Nanobody mutations against a stress-response A/B barrel protein

A helical glutamate stands out at the binding site of this target, a stress-response A/B barrel domain-containing protein from Eubacteriales. All structures and binding effects here are computed, and none of the binders has been made or assayed.

Target sequence: MQHCILVKWTPDAGDKDALAKEAEAIFAQAVADGVATALTIRRNVINRPNRYDLLIELTMAPDMLPAYDASEPHHRWKETFGARIQQKAIFDYE

Starting nanobody: DVQLVESGGGLVQPGGSLRLSCAASESIIRRYMMAWYRQGPGEQRELVAVISRKGYTDYADSVKGRFTISRDNAKNMVYLLMSNLRPEDTAVYYCNRVRNSPWGQGTQVTVSS

Predicted starting complex, target first:
Amino acid sequence: MQHCILVKWTPDAGDKDALAKEAEAIFAQAVADGVATALTIRRNVINRPNRYDLLIELTMAPDMLPAYDASEPHHRWKETFGARIQQKAIFDYE
Amino acid sequence: DVQLVESGGGLVQPGGSLRLSCAASESIIRRYMMAWYRQGPGEQRELVAVISRKGYTDYADSVKGRFTISRDNAKNMVYLLMSNLRPEDTAVYYCNRVRNSPWGQGTQVTVSS
Repeated sequence: MQHCILVKWTPDAGDKDALAKEAEAIFAQAVADGVATALTIRRNVINRPNRYDLLIELTMAPDMLPAYDASEPHHRWKETFGARIQQKAIFDYE
Repeated sequence: DVQLVESGGGLVQPGGSLRLSCAASESIIRRYMMAWYRQGPGEQRELVAVISRKGYTDYADSVKGRFTISRDNAKNMVYLLMSNLRPEDTAVYYCNRVRNSPWGQGTQVTVSS
């Protein structure tokens, strides 16, 4: 399964390249912990309305969602960026 | 490599309680997210409970409110307290790092009247 997180930052969240690097460092720990088997991060490249800024994609088994929810990277993600996320969407596919 | 030994299983009546233990080599448990799994007869092994390095926990829906995972990093132990046991909880229970191999022998839990 691909667990996809689409993120739109608040206007005052900071430099988007730096934010993407911080997010990558956090979610790399989900792979290191064995919760996920792969991580892909993509930046939005078209500056027009109705776009998200960042796509985070984790490869994991569906039964690993409890492990992901309890994981340090998931808690660090929420603690570090929760207030700086304007919009978030989740999309899970096979 | 880490050696993980499960213990504490047995025969128990429905509604009863058991506490499973997982012993490991020193320091290795504190470095990892740990989990309990179970495998019933003819079934696939399933995740039951998980505990992060800092003590965050989550559970499979089938055991929420009845099972409690804990860890004692000083003793290199992980525990599973099982309460209000049901016949469908009958399985071999295994402790491991999340997404790791090999598996130990496990400990048998049988819930029967």

Numbering runs sequentially along each chain, not by an antibody scheme, and every mutation is in the binder. That glutamate, target Glu72, meets Ser52, Arg53, Lys54 and Tyr56 in the binder's CDR2 loop, while CDR1 and CDR3 touch neighboring surface. The starting nanobody is the first working design, and each mutant is built on and compared with the current one.

With asparagine in place of Val50 and tyrosine in place of Asp58, the mutant ranks worse. These CDR2 residues originally rest on target Ala67 and Pro66, respectively. The mutant cannot be placed reliably, so its contacts are unknown. Any relief from removing the negative charge near target Asp69 seems to be outweighed.

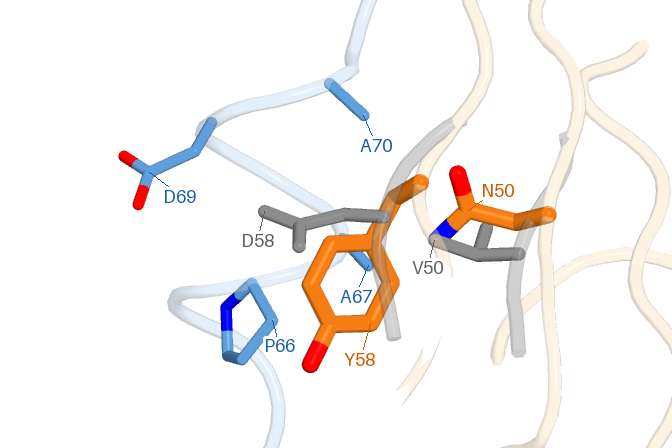
Asparagine in place of Val50 and tyrosine in place of Asp58, old side chains gray and new orange, with target Pro66, Ala67 and Asp69 in blue. In every panel, a dashed line is a polar contact in that particular model; the text follows the consensus of the predictions, so the two can differ.

With tyrosine in place of Met33 and asparagine in place of Gly55, predicted affinity increases greatly. In CDR1, Met33 lay against target Ala67, Ala70 and Ser71. Tyrosine instead contacts target Asp33, Val35 and Ser71, and hydrogen bonds to Asp33 and the Glu72 backbone. Binder Asn55 makes no lasting contact where glycine grazed Glu72, so tyrosine's ring and hydroxyl are the likelier cause, though neither mutation is isolated. Both enter the working design.

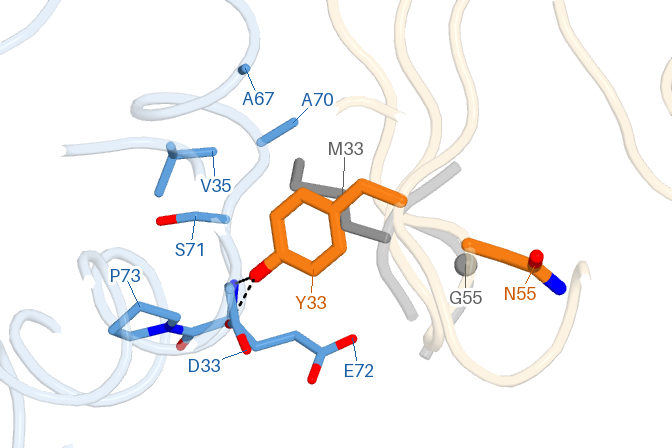
Tyrosine in place of Met33 and asparagine in place of Gly55, with target Asp33, Val35, Ser71 and Glu72.

Arginine in place of Lys54 and phenylalanine in place of Tyr56 leave the ranking about the same. Arginine keeps the backbone hydrogen bond and packing with target Glu72, and phenylalanine still covers target Ala70, Glu72 and His75. The Tyr56 hydroxyl appears dispensable, but neither mutation is kept.

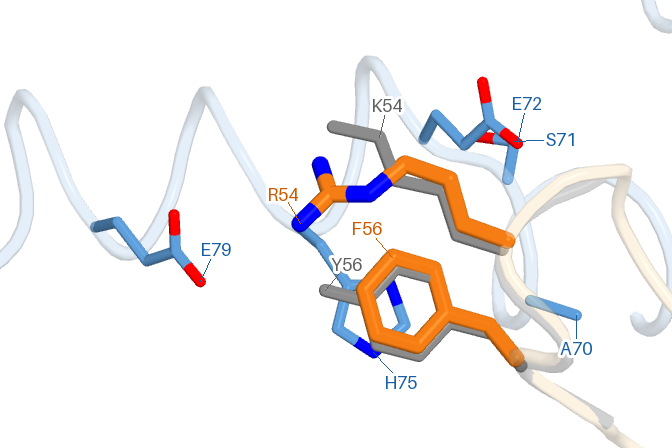
Arginine in place of Lys54 and phenylalanine in place of Tyr56, with target Ala70, Glu72 and His75.

Asparagine in place of Tyr56, with glycine in place of Val98, is predicted to destabilize the complex greatly. No dependable binding mode emerges. The mutant gives up both the ring over target Ala70, Glu72 and His75 and the CDR3 side chain against target Met64, so lost packing is a plausible cause.

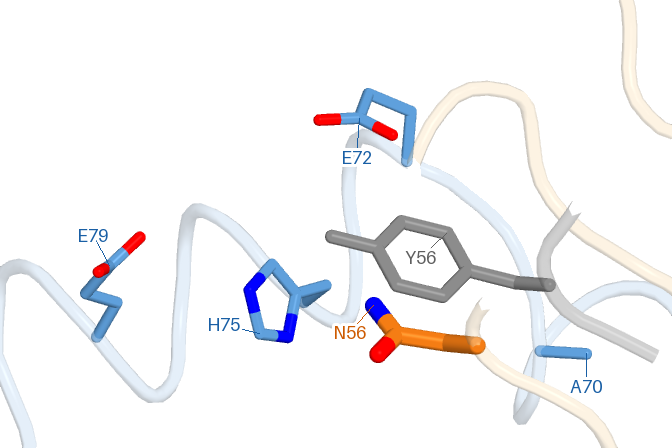
Asparagine in place of Tyr56, with target Ala70, Glu72 and His75.

The mutant with glutamate in place of Arg53 and asparagine in place of Asp58 ranks far worse. Arg53 forms salt bridges with target Asp33 and Glu72, which would probably repel a glutamate. The new geometry is uncertain, and the effect of neutralizing binder Asp58 cannot be separated.

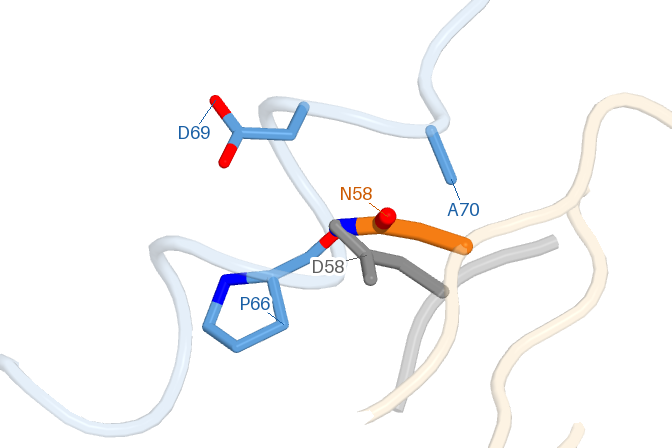
Asparagine in place of Asp58, with target Pro66, Asp69 and Ala70.

Leucine in place of Thr57 and histidine in place of Val98 decrease predicted affinity sharply. Thr57 only brushes target Ala70, whereas Val98 sits against target Met64. A larger, polar ring may suit that nonpolar contact poorly, though there is no trustworthy pose to show it.

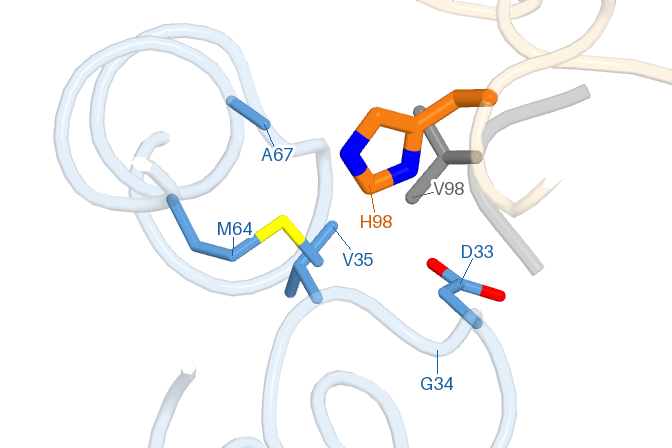
Histidine in place of Val98, with target Val35, Met64 and Ala67.

With glycine in place of Ser52 and glutamate in place of Val98, the design ranks far worse. Its placement is unresolved. Glycine removes the side chain touching target Glu72 and may loosen CDR2, while glutamate would bring a charge toward nonpolar target Met64, within an already acidic site.

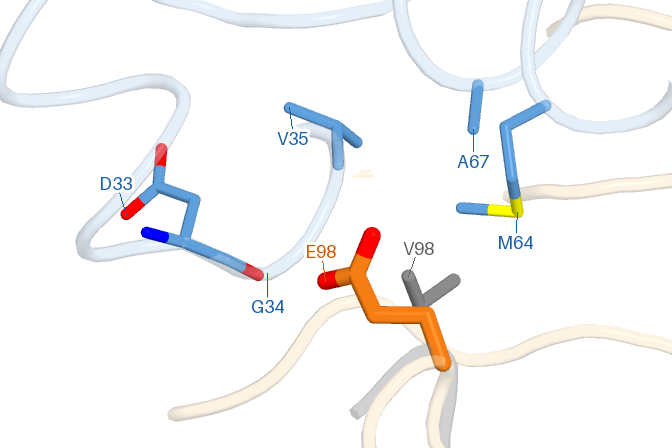
Glutamate in place of Val98, laid onto the earlier design's pose, with target Asp33, Val35 and Met64.

Leucine in place of Arg53 and alanine in place of Tyr59 decrease predicted affinity. Leucine retains the backbone hydrogen bond to target Glu72 but loses the salt bridges, which probably explains some of the decline. Alanine drops a faint contact with target Pro66. Elsewhere, binder Ser52 stops packing against Glu72, and binder Arg99 gains a hydrogen bond to the target Gly34 backbone.

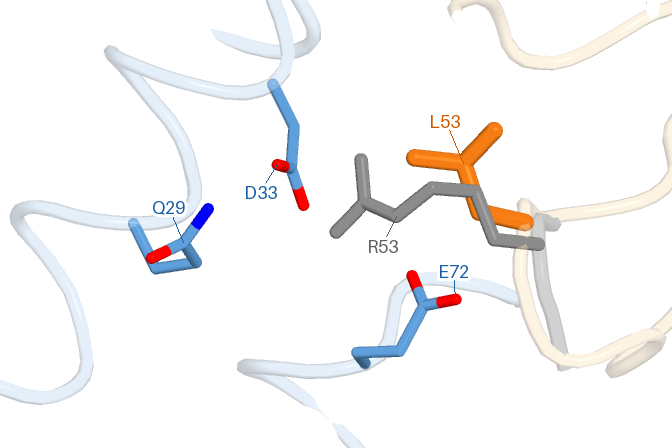
Leucine in place of Arg53, with target Gln29, Asp33 and Glu72.

Pairing arginine in place of Lys54 with asparagine in place of Val98 is predicted to destabilize the complex strongly. No new contacts can be assigned. The same arginine earlier preserved the contacts with target Glu72 without evident cost, so suspicion falls on putting a polar amide where valine met target Met64.

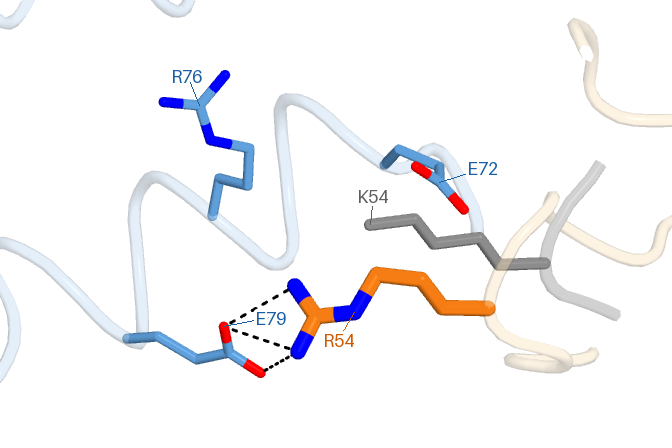
Arginine in place of Lys54, with target Glu72, Arg76 and Glu79.

A mutant carrying phenylalanine in place of Tyr59 and serine in place of Val98 ranks far worse. It finds no convincing position on the target. Tyr59 hardly reaches target Pro66 and loses only its hydroxyl, making the loss of valine's nonpolar contact with target Met64 the likelier problem.

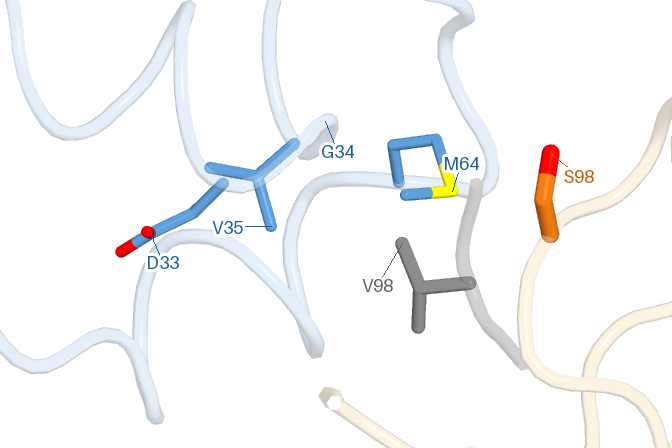
Serine in place of Val98, laid onto the earlier design's pose, with target Val35 and Met64.

With proline in place of Arg53 and asparagine in place of Tyr56, predicted affinity decreases greatly. The new interface is undefined, but both original residues press against target Glu72. Proline lacks arginine's charge and backbone NH, and asparagine lacks the ring, so either could undo that arrangement.

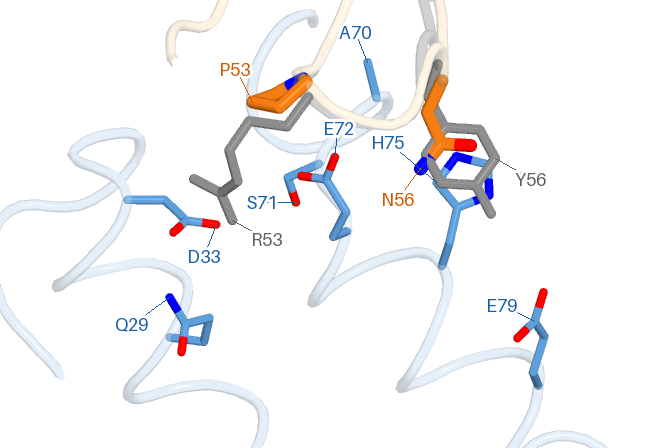
Proline in place of Arg53 and asparagine in place of Tyr56, with target Asp33, Glu72 and His75.

Leucine in place of Tyr33 and tryptophan in place of Arg99 make the design rank far worse. Leucine cannot reproduce tyrosine's hydrogen bonds to target Asp33 and Glu72, and tryptophan may not replace arginine's bond to the target Ala32 backbone. Without a reliable structure, both remain inferences.

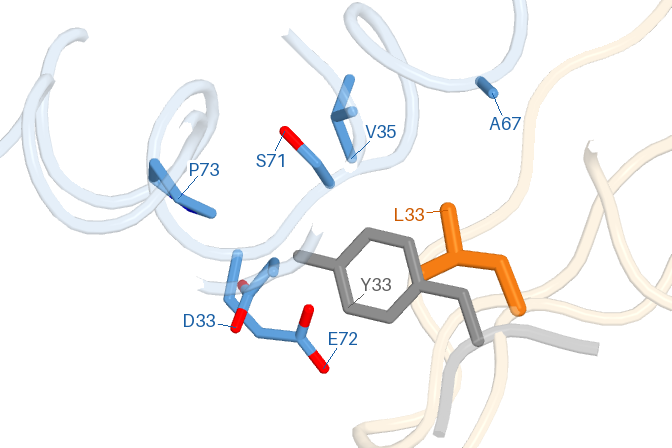
Leucine in place of Tyr33, with target Asp33, Val35, Ser71 and Glu72.

Alanine in place of Ser52 and isoleucine in place of Arg53 are predicted to destabilize the complex severely. The mutant has no settled orientation. Both mutations strip polar groups from beside target Glu72, probably leaving that acid and target Asp33 less well partnered.

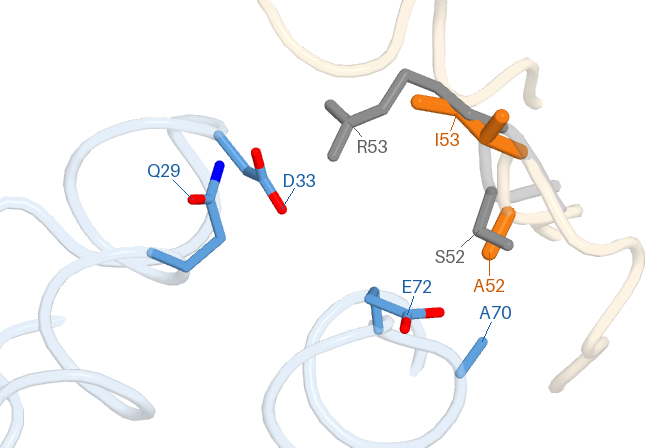
Alanine in place of Ser52 and isoleucine in place of Arg53, with target Asp33, Ala70 and Glu72.

Alanine in place of Val50 and arginine in place of Tyr59 are predicted to stabilize the complex greatly. Valine touched target Pro66 and Ala67, alanine touches only Ala67, and arginine skims Pro66 as tyrosine did. These local contacts do not explain the gain. Elsewhere, binder framework residue Leu47 gains packing and a backbone hydrogen bond with target Asp63, and binder Asp58 now lies against target Asp69. Perhaps the smaller alanine lets this face settle closer, or arginine's charge suits the acidic surface. Both mutations join the working design.

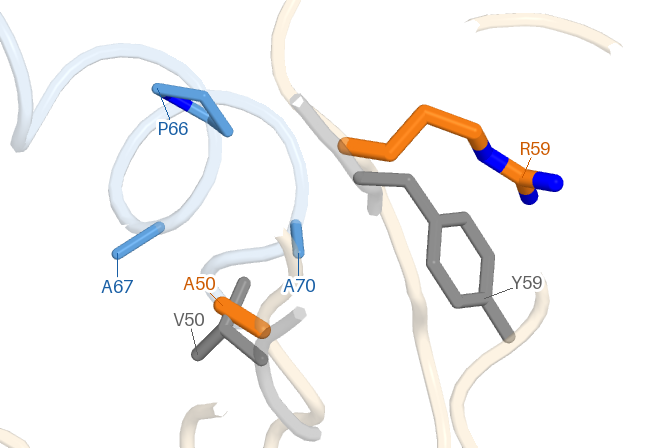
Alanine in place of Val50 and arginine in place of Tyr59, with target Pro66, Ala67 and Ala70.

With tyrosine in place of Lys54 and valine in place of Arg99, the mutant ranks far worse. Its contacts cannot be determined. Lysine lay against target Glu72 and arginine bonded to the target Ala32 backbone, and removing their positive charges may weaken attraction to this acidic site.

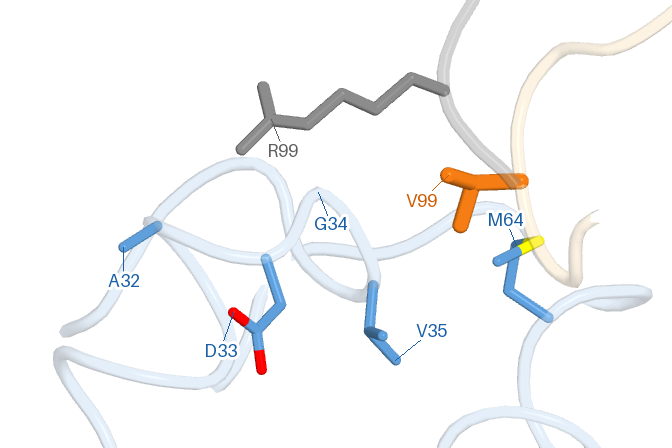
Valine in place of Arg99, with target Ala32, Asp33 and Gly34.

Histidine in place of Tyr33 and tyrosine in place of Arg53 decrease predicted affinity steeply. No credible pose results. Histidine may be too short to link target Asp33 with the Glu72 backbone, and the new tyrosine cannot form arginine's salt bridges.

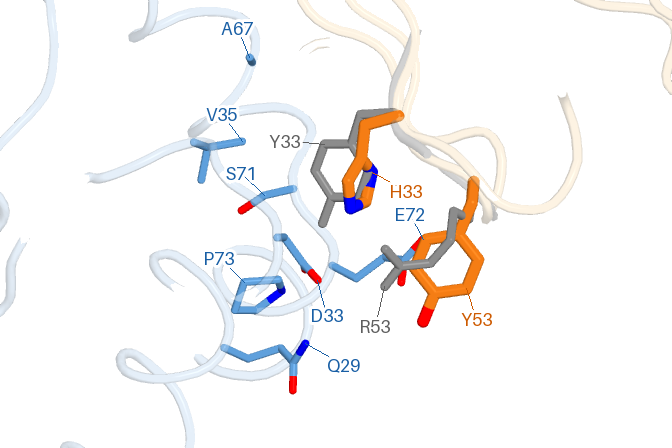
Histidine in place of Tyr33 and tyrosine in place of Arg53, laid onto the earlier design's pose, with target Asp33 and Glu72.

The mutant with isoleucine in place of Tyr33 and glycine in place of Lys54 ranks worse. Isoleucine still touches target Asp33 and Ser71 but loses the hydrogen bonds and the contacts with Val35 and Glu72. Glycine keeps only the backbone bond to Glu72. Binder Ser52 and Tyr56 also stop packing against that glutamate, which a new bond from Ser52 to the target Ala70 backbone apparently cannot offset.

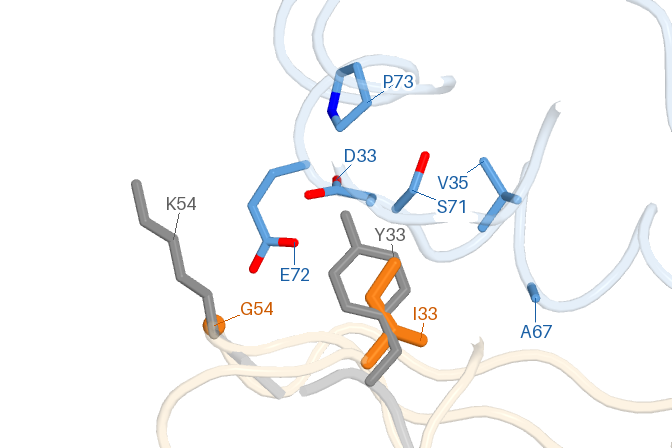
Isoleucine in place of Tyr33 and glycine in place of Lys54, with target Asp33, Ser71 and Glu72.

Proline in place of Tyr33, with lysine in place of Tyr56, is predicted to destabilize the complex greatly. The binding geometry is unclear. Both rings that met target Glu72 are gone, and added positive charge seems unable to make up for them.

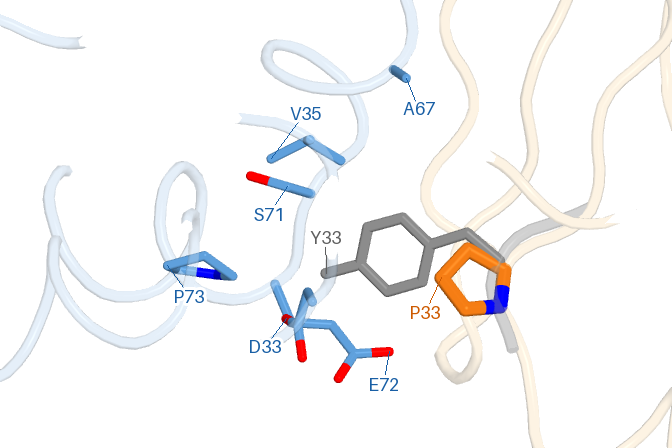
Proline in place of Tyr33, laid onto the earlier design's pose, with target Asp33, Val35 and Glu72.

With asparagine in place of Arg53 and tyrosine in place of Arg99, the design ranks far worse. Asparagine merely grazes target Asp33, the salt bridges vanish, and binder Ser52 and Lys54 lose their hydrogen bonds to target Glu72. Tyrosine trades the bond to target Ala32 for packing against target Gly34, Thr37, Ala61 and Met64. That broader CDR3 contact apparently does not compensate for the losses in CDR2.

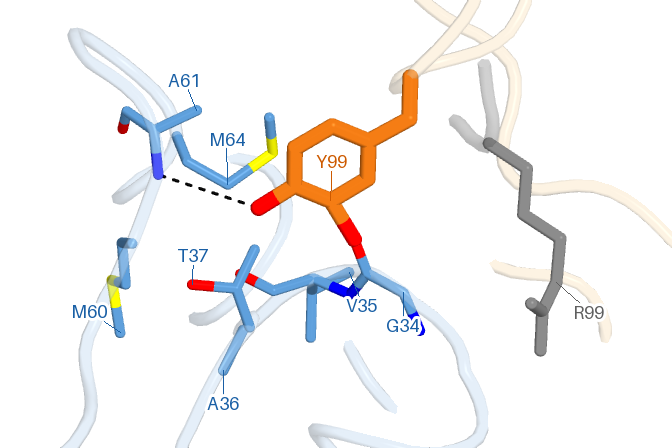
Tyrosine in place of Arg99, with target Gly34, Thr37, Ala61 and Met64.

The best design overall carries tyrosine in place of Met33, alanine in place of Val50, asparagine in place of Gly55 and arginine in place of Tyr59. It ranks far better than the start, and its interface is predicted with confidence.

Final nanobody: DVQLVESGGGLVQPGGSLRLSCAASESIIRRYYMAWYRQGPGEQRELVAAISRKNYTDRADSVKGRFTISRDNAKNMVYLLMSNLRPEDTAVYYCNRVRNSPWGQGTQVTVSS

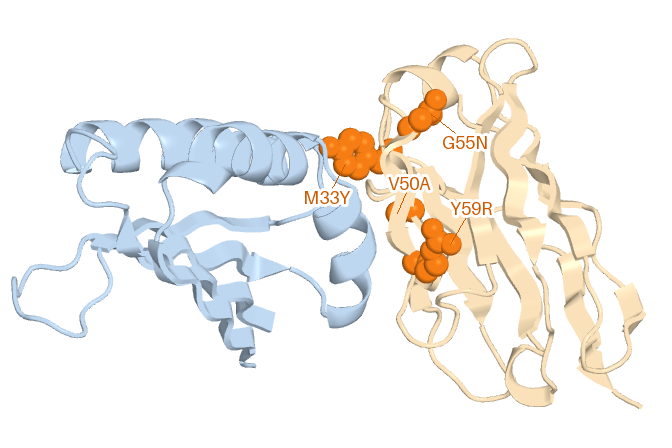
The whole final complex, target pale blue and binder pale orange, with side chains that differ from the start as orange spheres.

The predictions favor a binder that surrounds target Glu72 and Asp33 with hydrogen bond donors, packing and positive charge. On the binder, that means tyrosine at 33, arginine at 53 and a small, polar serine at 52. Lysine or arginine serves at 54, and an aromatic ring at 56, with or without its hydroxyl. Nonpolar Val98 suits target Val35 and Met64, while binder Arg99 reaches the target Ala32 backbone. Binder Ala50 and Arg59 are favored as a pair, accompanied by framework contact with target Asp63.

The predictions argue against removing the charge at binder position 53, giving up tyrosine at 33 or the ring at 56, replacing Arg99, or putting glycine or a polar residue at 98. Because every mutant carries two mutations, these preferences are firmest where different pairings agree, as at binder positions 33, 53 and 98.